# Substitutions in a minibinder against a mycothiol acetyltransferase

A tryptophan, the only one in the target sequence, marks the site studied here on the mycothiol acetyltransferase from Rhodobacterales. It lies on a strand, in a nonpolar patch of leucines and methionines with acidic residues at the margins. An 81-residue minibinder covers this surface with its first and third helices.

Target sequence: MSILNLAGPDDINRVLPMIASYHAHAGIQTTEQQRRDALTALYGEDIQAAIWLIGPARAPVGYIAVSFGFSIELGGRDAFIDEFFIRDAVRGRGMGSQALHLILPMLKQMGIKAVHMEVDHQNTAAAKLYERAGFRARSQNYLMTRTM

Starting binder: MAIYKIFKKLFSKFPEADELGKELIKQMKKTPKDSKRYKKLARLLYYLMRAAFQSAMKGATPESNKKLEREIKEIKKELKK

Backbone model:
């Protein structure tokens, strides 16, 4: 029925295999322990982030991980889609689009002023998906990261 | 919990959920974070946030509101154990 379900501490073992699949597919190098430690921290510490499961509650096909921040420019909370994964987006051809169309209005209702994400320049299919959902590329900027 | 503050905007449409959420947070503040009791309270808070999110996503219909009421009763029952 509902294709978008907030994940809680009891869902860790259901989420972990999907994160592993996404990281392997995306070339992100993490160990099982690193992924488990991240979810343990998420649910055991005071972290402003959440994960929703996509698809049937007992057999999810993907997830959206969102972190929440604050924007002085916008005068309110914003959100960053940290990870967004669907195992077989071709089935029904629109699970990713459906998930975005459900979560974005809900984030707005929760008071979120803007939603951000990164997309690989080479991933034109994902970029088109996001543009159809209302995202606009910021061509004047790029992300810089320093690992601490 | 900081995540509760973000979700509690959804609770304004559901007075019983808002009341339960405040009670869970109040109890969590009095409970050591590494205890079994705290982990139980956090788990119940996530069930409440999930249920409220689902009801809001469906537009707070009479049918979804009844489901939310059942979830709240179940959470309260577990809280007493």
């Amino acid at each position: 029925m509902s294709i978008l379900n907030l994940a809680g501490p009891d869902d860790i073992n259901r989420v972990l295999p999907m994160i592993a699949s996404y990281h392997a597919h995306a070339g992100i190098q993490t160990t099982e322990q690193q992924r488990r430690d991240a979810l343990t921290a998420l649910y055991g510490e005071d972290i402003q982030a959440a994960i929703w499961l996509i698809g049937p509650a007992r057999a999810p096909v993907g997830y959206i991980a969102v972190s929440f921040g604050f924007s002085i420019e916008l005068g309110g909370r914003d959100a960053f889609i940290d990870e967004f994964f669907i195992r077989d987006a071709v089935r029904g051809r629109g699970m990713g689009s459906q998930a975005l169309h459900l979560i974005l209005p809900m984030l707005k209702q929760m008071g979120i002023k803007a939603v951000h994400m990164e997309v690989d320049h080479q991933n034109t299919a994902a970029a088109k998906l996001y543009e159809r959902a209302g995202f606009r590329a910021r061509s004047q900027n790029y992300l810089m990261t320093r690992t601490m | 919990m900081a995540i509760y503050k973000i979700f509690k905007k959804l609770f304004s449409k559901f007075p019983e959920a808002d009341e339960l959420g405040k009670e869970l947070i109040k109890q969590m503040k009095k409970t050591p974070k590494d205890s079994k009791r705290y982990k139980k309270l956090a788990r119940l808070l996530y069930y409440l946030m999930r249920a409220a999110f689902q009801s809001a996503m469906k537009g707070a219909t009479p049918e979804s509101n009844k489901k939310l009421e059942r979830e709240i009763k179940e959470i309260k029952k577990e809280l007493k154990k």

All structures and binding effects described here come from calculation rather than experiment. Each variant is compared with the reference, the best design so far, which is initially the starting binder. Target residues are labelled as such, and all others belong to the binder.

## 1. Positions 3, 6 and 56

With I3->T, I6->K and A56->G, predicted binding is greatly reduced. In the reference, the two helix 1 isoleucines share target F68, while A56 on helix 3 meets target M106. The variant cannot be placed reliably on the target. Loss of nonpolar packing is a plausible cause, although the substitutions cannot be judged separately.

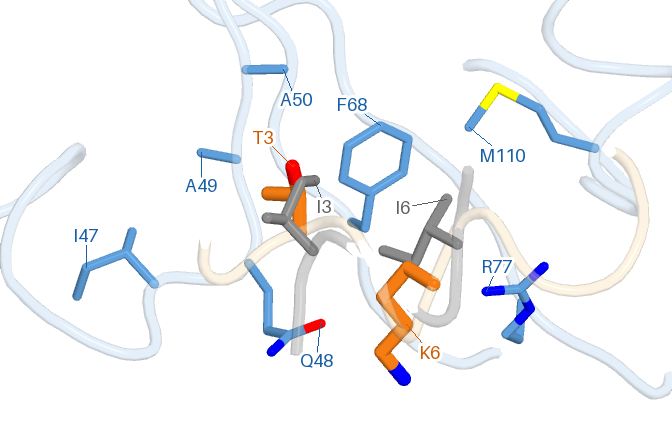
I6->K and I3->T near target Q48, F68 and R77, with old side chains gray, new ones orange and target residues blue. Each close-up shows one of several predicted models, with close polar atoms joined by dashes; the description keeps to bonds found in a majority of the models.

## 2. Positions 3, 46 and 54

The combination I3->V, Y46->L and Q54->F comes out far behind in the prediction. On helix 3, Y46 normally covers target L6, G8, P9 and Y43, and Q54 hydrogen-bonds to target S2, N5 and the L4 backbone. The new contacts are uncertain, but phenylalanine cannot supply those bonds, and leucine and valine offer less surface than the residues they replace.

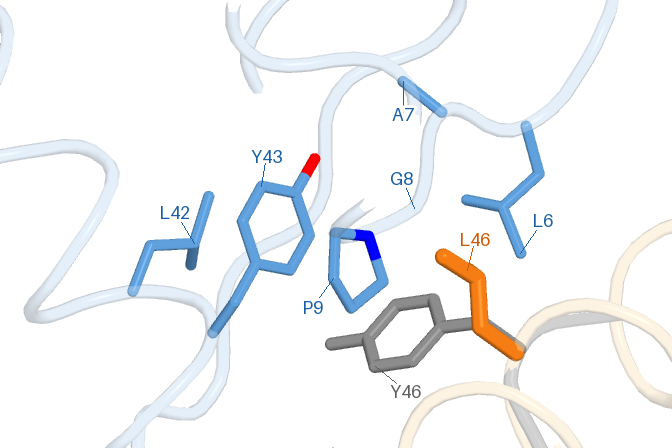
Y46->L superimposed on the reference pose, beside target L6, P9 and Y43.

## 3. Positions 7, 50 and 53

F7->L, R50->F and F53->L sharply reduce predicted binding. In the reference, both phenylalanines reach target W52 and M110, and R50 lies against target L6. No dependable arrangement emerges for the variant, perhaps because leucines fill this central patch less completely than aromatic rings.

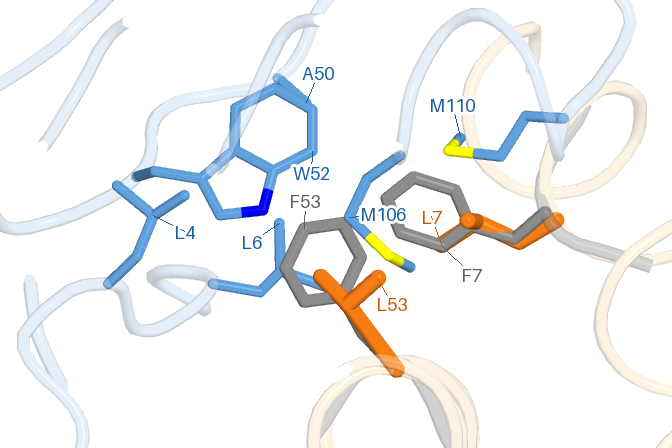
F53->L and F7->L overlaid on the reference pose, around target W52, M106 and M110.

## 4. Positions 5, 43 and 50

Predicted binding is reduced by K5->H, R43->D and R50->V. H5 remains peripheral, and V50 preserves the contact with target L6. D43 touches target P9 but forfeits the salt bridge to target D10. Placing like charges near each other may explain the decline, although F53 also loses target M110 and Q54 its bond to target S2.

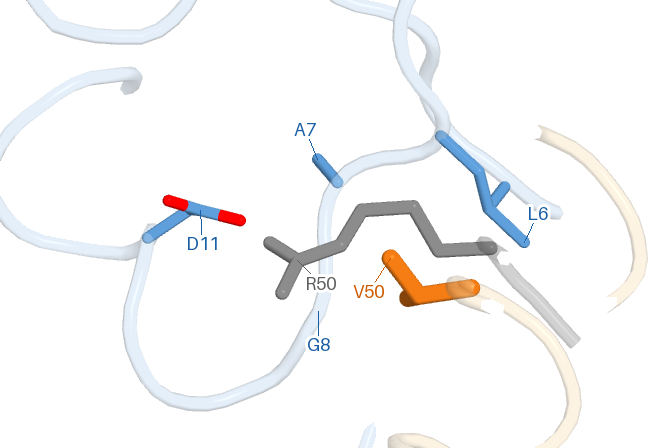
R50->V beside target L6, A7, G8 and D11.

## 5. Positions 7, 46 and 47

The variant carrying F7->M, Y46->E and Y47->W falls far behind in the prediction. It replaces the rings that rest on target W52 and P9, along with the tyrosine that hydrogen-bonds to target D10. Its placement is unresolved, but a charge at position 46 probably suits that largely nonpolar surface poorly.

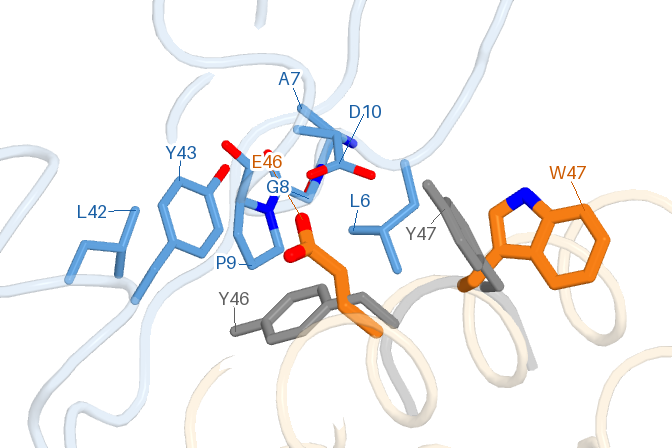
Y46->E and Y47->W mapped onto the reference pose, near target P9, D10 and Y43.

## 6. Positions 3, 10 and 54

I3->M, L10->F and Q54->P bring a large reduction in predicted binding. In the reference, I3 meets target A49 and F68, and L10 meets target M106, Q109 and M110. The variant yields no trustworthy contacts. Proline cannot reproduce the hydrogen bonds of Q54 and may also distort helix 3.

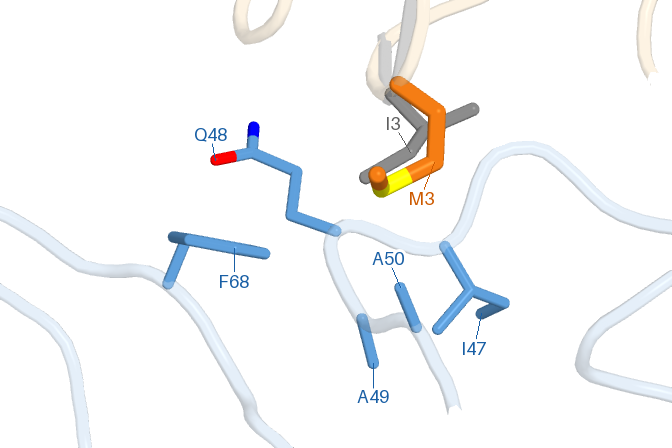
I3->M beside target Q48, A49 and F68.

## 7. Positions 2, 7 and 53

After A2->L, F7->P and F53->K, predicted binding is much reduced. A2 originally bonds through its backbone to target D46, while F7 and F53 cover target W52. The new complex is poorly defined. A proline within helix 1 and a charge facing the nonpolar patch are both likely liabilities.

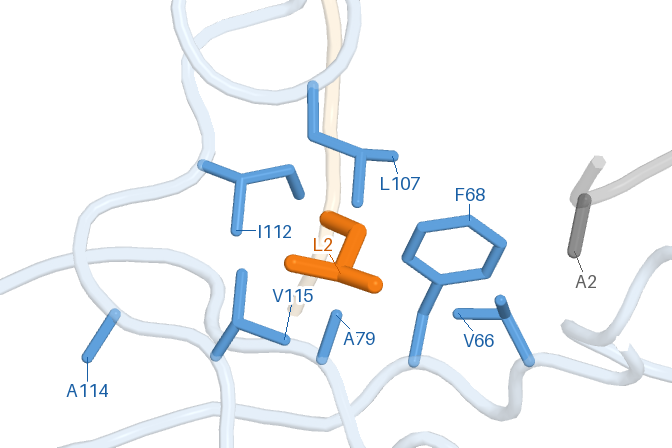
A2->L superimposed on the reference pose, with target residues including V66, F68 and A79.

## 8. Positions 38, 54 and 57

Y38->H, Q54->H and M57->E, all on helix 3, improve predicted binding. H54 keeps the hydrogen bonds to target N5 and the target L4 backbone, while E57 takes over the bond to target S2. E57 gives up the methionine's contact with target L4 but still lies against target L102 and M106. Position 38 has no persistent partner before or after the change.

The redistributed hydrogen bonds may account for the gain, though no substitution is tested alone. All three are carried forward in the new reference.

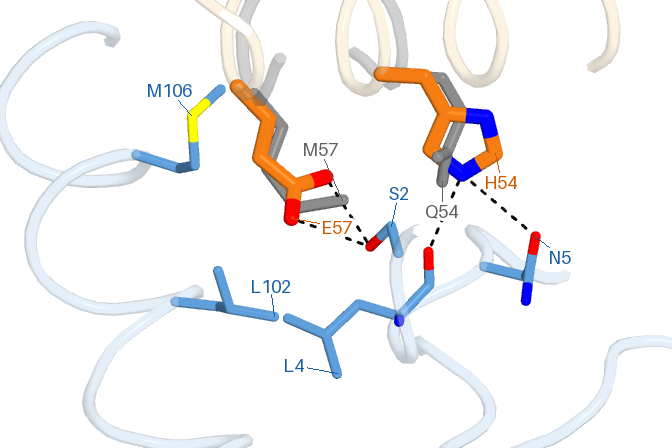
M57->E and Q54->H among target S2, L4, N5, L102 and M106.

## 9. Positions 7, 46 and 57

With F7->L, Y46->W and E57->R, the design comes out far behind in the prediction. W46 and R57 retain their predecessors' partners, whereas L7 loses target L6 and W52 and keeps only target M110. M49, F53 and H54 also lose contacts. This suggests that an underfilled centre loosens the interface, although the other substitutions may contribute.

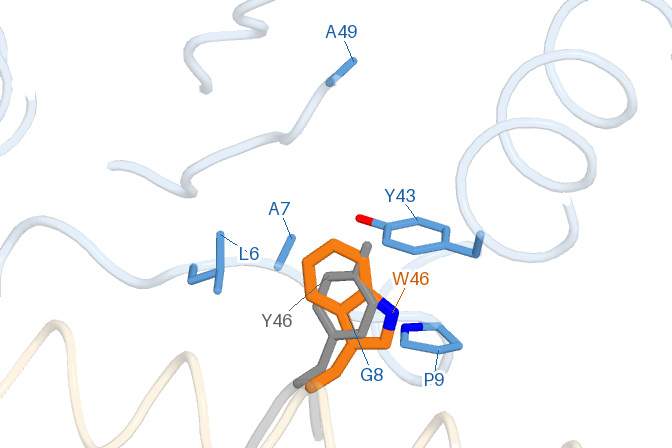
Y46->W beside target L6, G8, P9 and Y43.

## 10. Positions 1, 6 and 53

M1->S, I6->V and F53->Y reduce predicted binding. S1 stays marginal, and V6 still reaches target F68 and R77. Y53 gains a hydrogen bond to target W52 but loses packing against target L4 and M110. Accommodating a hydroxyl here may cost more than the bond returns.

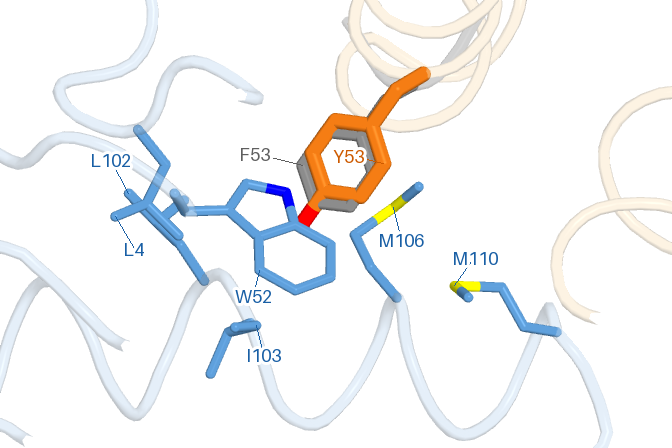
F53->Y among target L4, W52, M106 and M110.

## 11. Positions 5, 28 and 65

Predicted binding is essentially unchanged by K5->E, M28->I and N65->V. Position 5 only grazes target R77 with either charge, and the other two, on helices 2 and 4, make no lasting contact. K9 newly meets target G111 without evident benefit, and the reference stands.

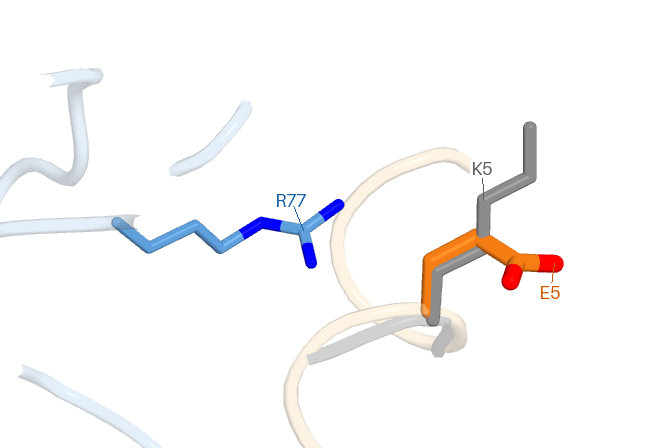
K5->E near target R77.

## 12. Positions 5, 9 and 67

K5->E, K9->P and K67->V come out about level with the reference in the prediction. Proline touches target M110 as lysine does, and the other positions remain peripheral or out of contact. F53 loses target M110, so that loss need not be costly.

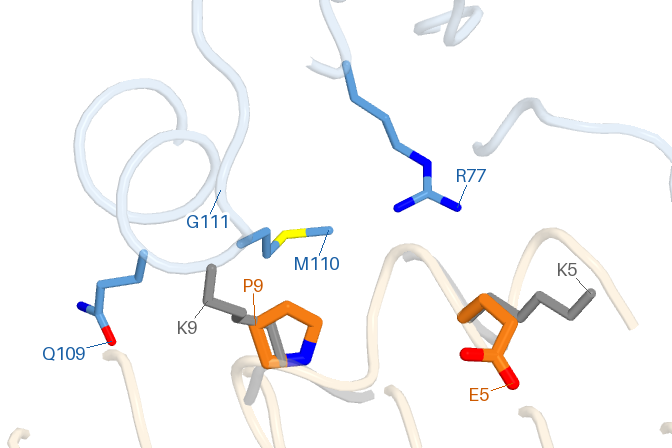
K9->P and K5->E near target R77 and M110.

## 13. Positions 9, 12 and 65

K9->P, S12->K and N65->V leave predicted binding much the same. P9 again preserves the contact with target M110, while positions 12 and 65 have no stable partner. Helix 1 appears to tolerate proline at this point, but none of these substitutions is retained.

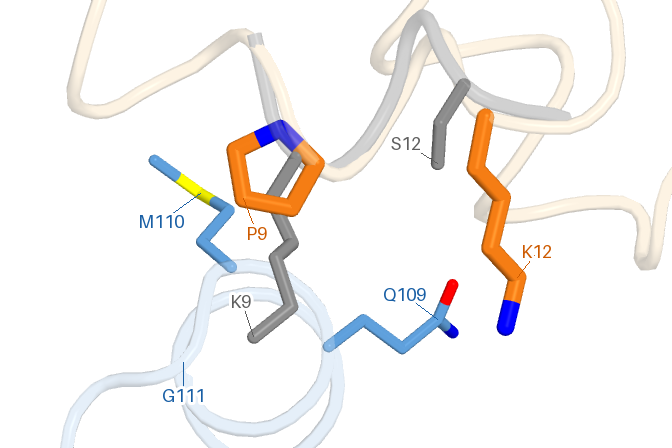
K9->P and S12->K near target Q109, M110 and G111.

## 14. Positions 5, 13 and 42

The variant with K5->E, K13->M and A42->I comes out ahead in the prediction. On helix 1, M13 settles against target Q109, which lysine only brushes, and E5 grazes target Q48 and R77. On helix 3, I42 just reaches target P9 and Y43. M1 now meets target G44 and E45, the A2 backbone bond moves from target D46 to target E45, and E57 loses target M106.

Since K5->E also occurs in two neutral variants, the added nonpolar surface at 13 or 42 is the likelier cause. All three substitutions pass into the new reference.

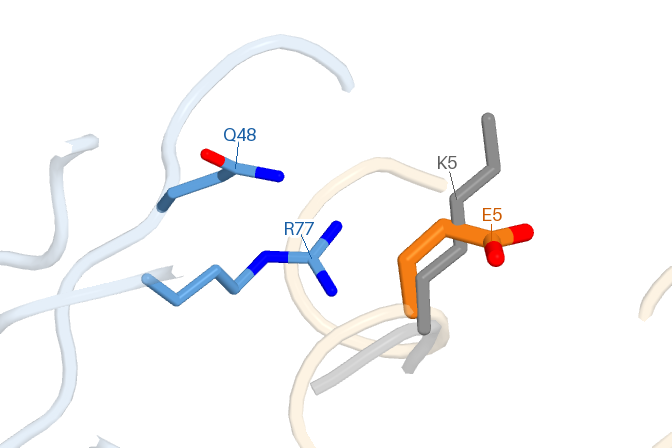
K5->E beside target Q48 and R77.

## 15. Positions 18, 26 and 36

With D18->N, K26->R and K36->P, predicted binding is effectively unchanged. These positions on helices 2 and 3 engage the target in neither design, which probably explains their tolerance.

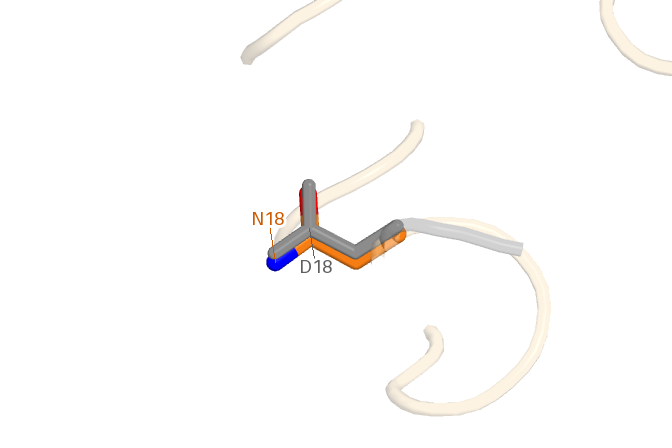
D18->N, with no target residue near enough to show.

## 16. Positions 16, 25 and 65

E16->N, I25->V and N65->V roughly match the reference in the prediction. Neither the old nor the new side chains, on helices 2 and 4, hold a contact with the target. E57 regains target M106 to no clear effect.

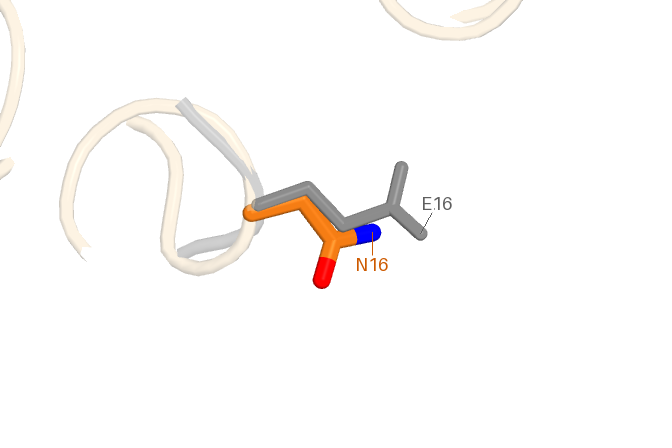
E16->N, with no target residue in drawing range.

## 17. Positions 43, 46 and 49

Predicted binding is greatly reduced by R43->F, Y46->F and M49->V. F46 and V49 keep their partners, but F43 only skims target D10 and cannot form the salt bridge. I3 also loses target Q48 and F68, although new contacts appear elsewhere. As in variant 4, the missing charge pair is a plausible cause that is not isolated.

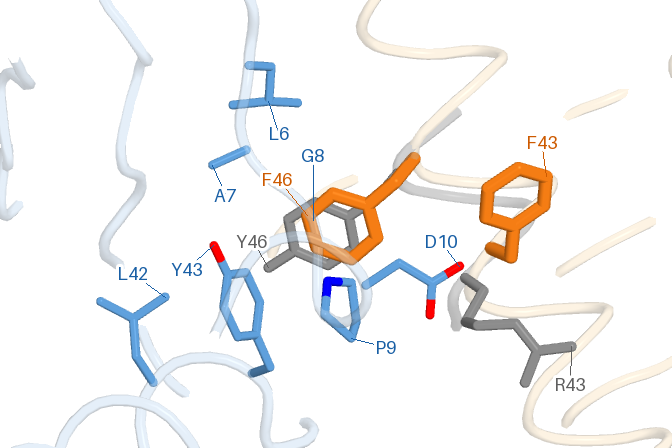
Y46->F and R43->F near target P9, D10 and Y43.

## What the predictions favor

The best design overall is variant 14, which differs from the start by K5->E, K13->M, Y38->H, A42->I, Q54->H and M57->E.

Final binder: MAIYEIFKKLFSMFPEADELGKELIKQMKKTPKDSKRHKKLIRLLYYLMRAAFHSAEKGATPESNKKLEREIKEIKKELKK

Its interface is modelled with confidence. In this complex, target E45 also forms a salt bridge with K33 and a hydrogen bond with H38.

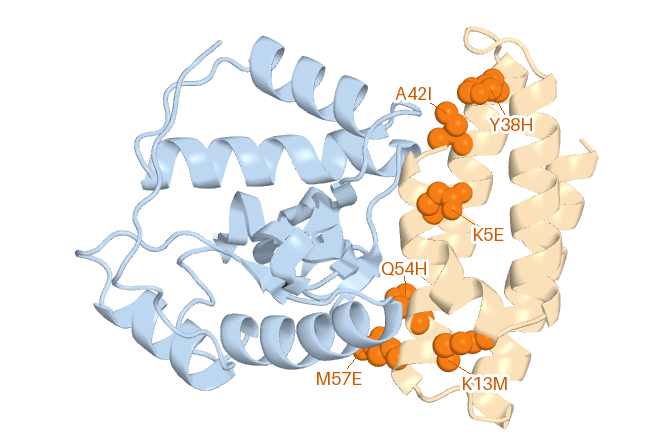
The final complex, with the target pale blue, the binder pale orange and side chains that differ from the start as orange spheres.

Because substitutions are always tested in groups, preferences at single positions remain inferences. The predictions favor a nonpolar centre, with phenylalanines at 7 and 53 against target W52, isoleucines at 3 and 6 over target F68, L10 against target M106 and M110, and Y46 across target L6 and P9. At the rim, they favor R43 and Y47 paired with target D10, and hydrogen-bonding side chains such as H54 and E57 beside target S2, L4 and N5. Nonpolar residues at 13 and 42 may usefully extend the interface.

Designs fare worse in the prediction when they shrink the central rings, introduce polar or charged groups in their place, remove the positive charge at 43, or put proline at 7 or 54. Variants altered only away from the interface leave predicted binding about where it is.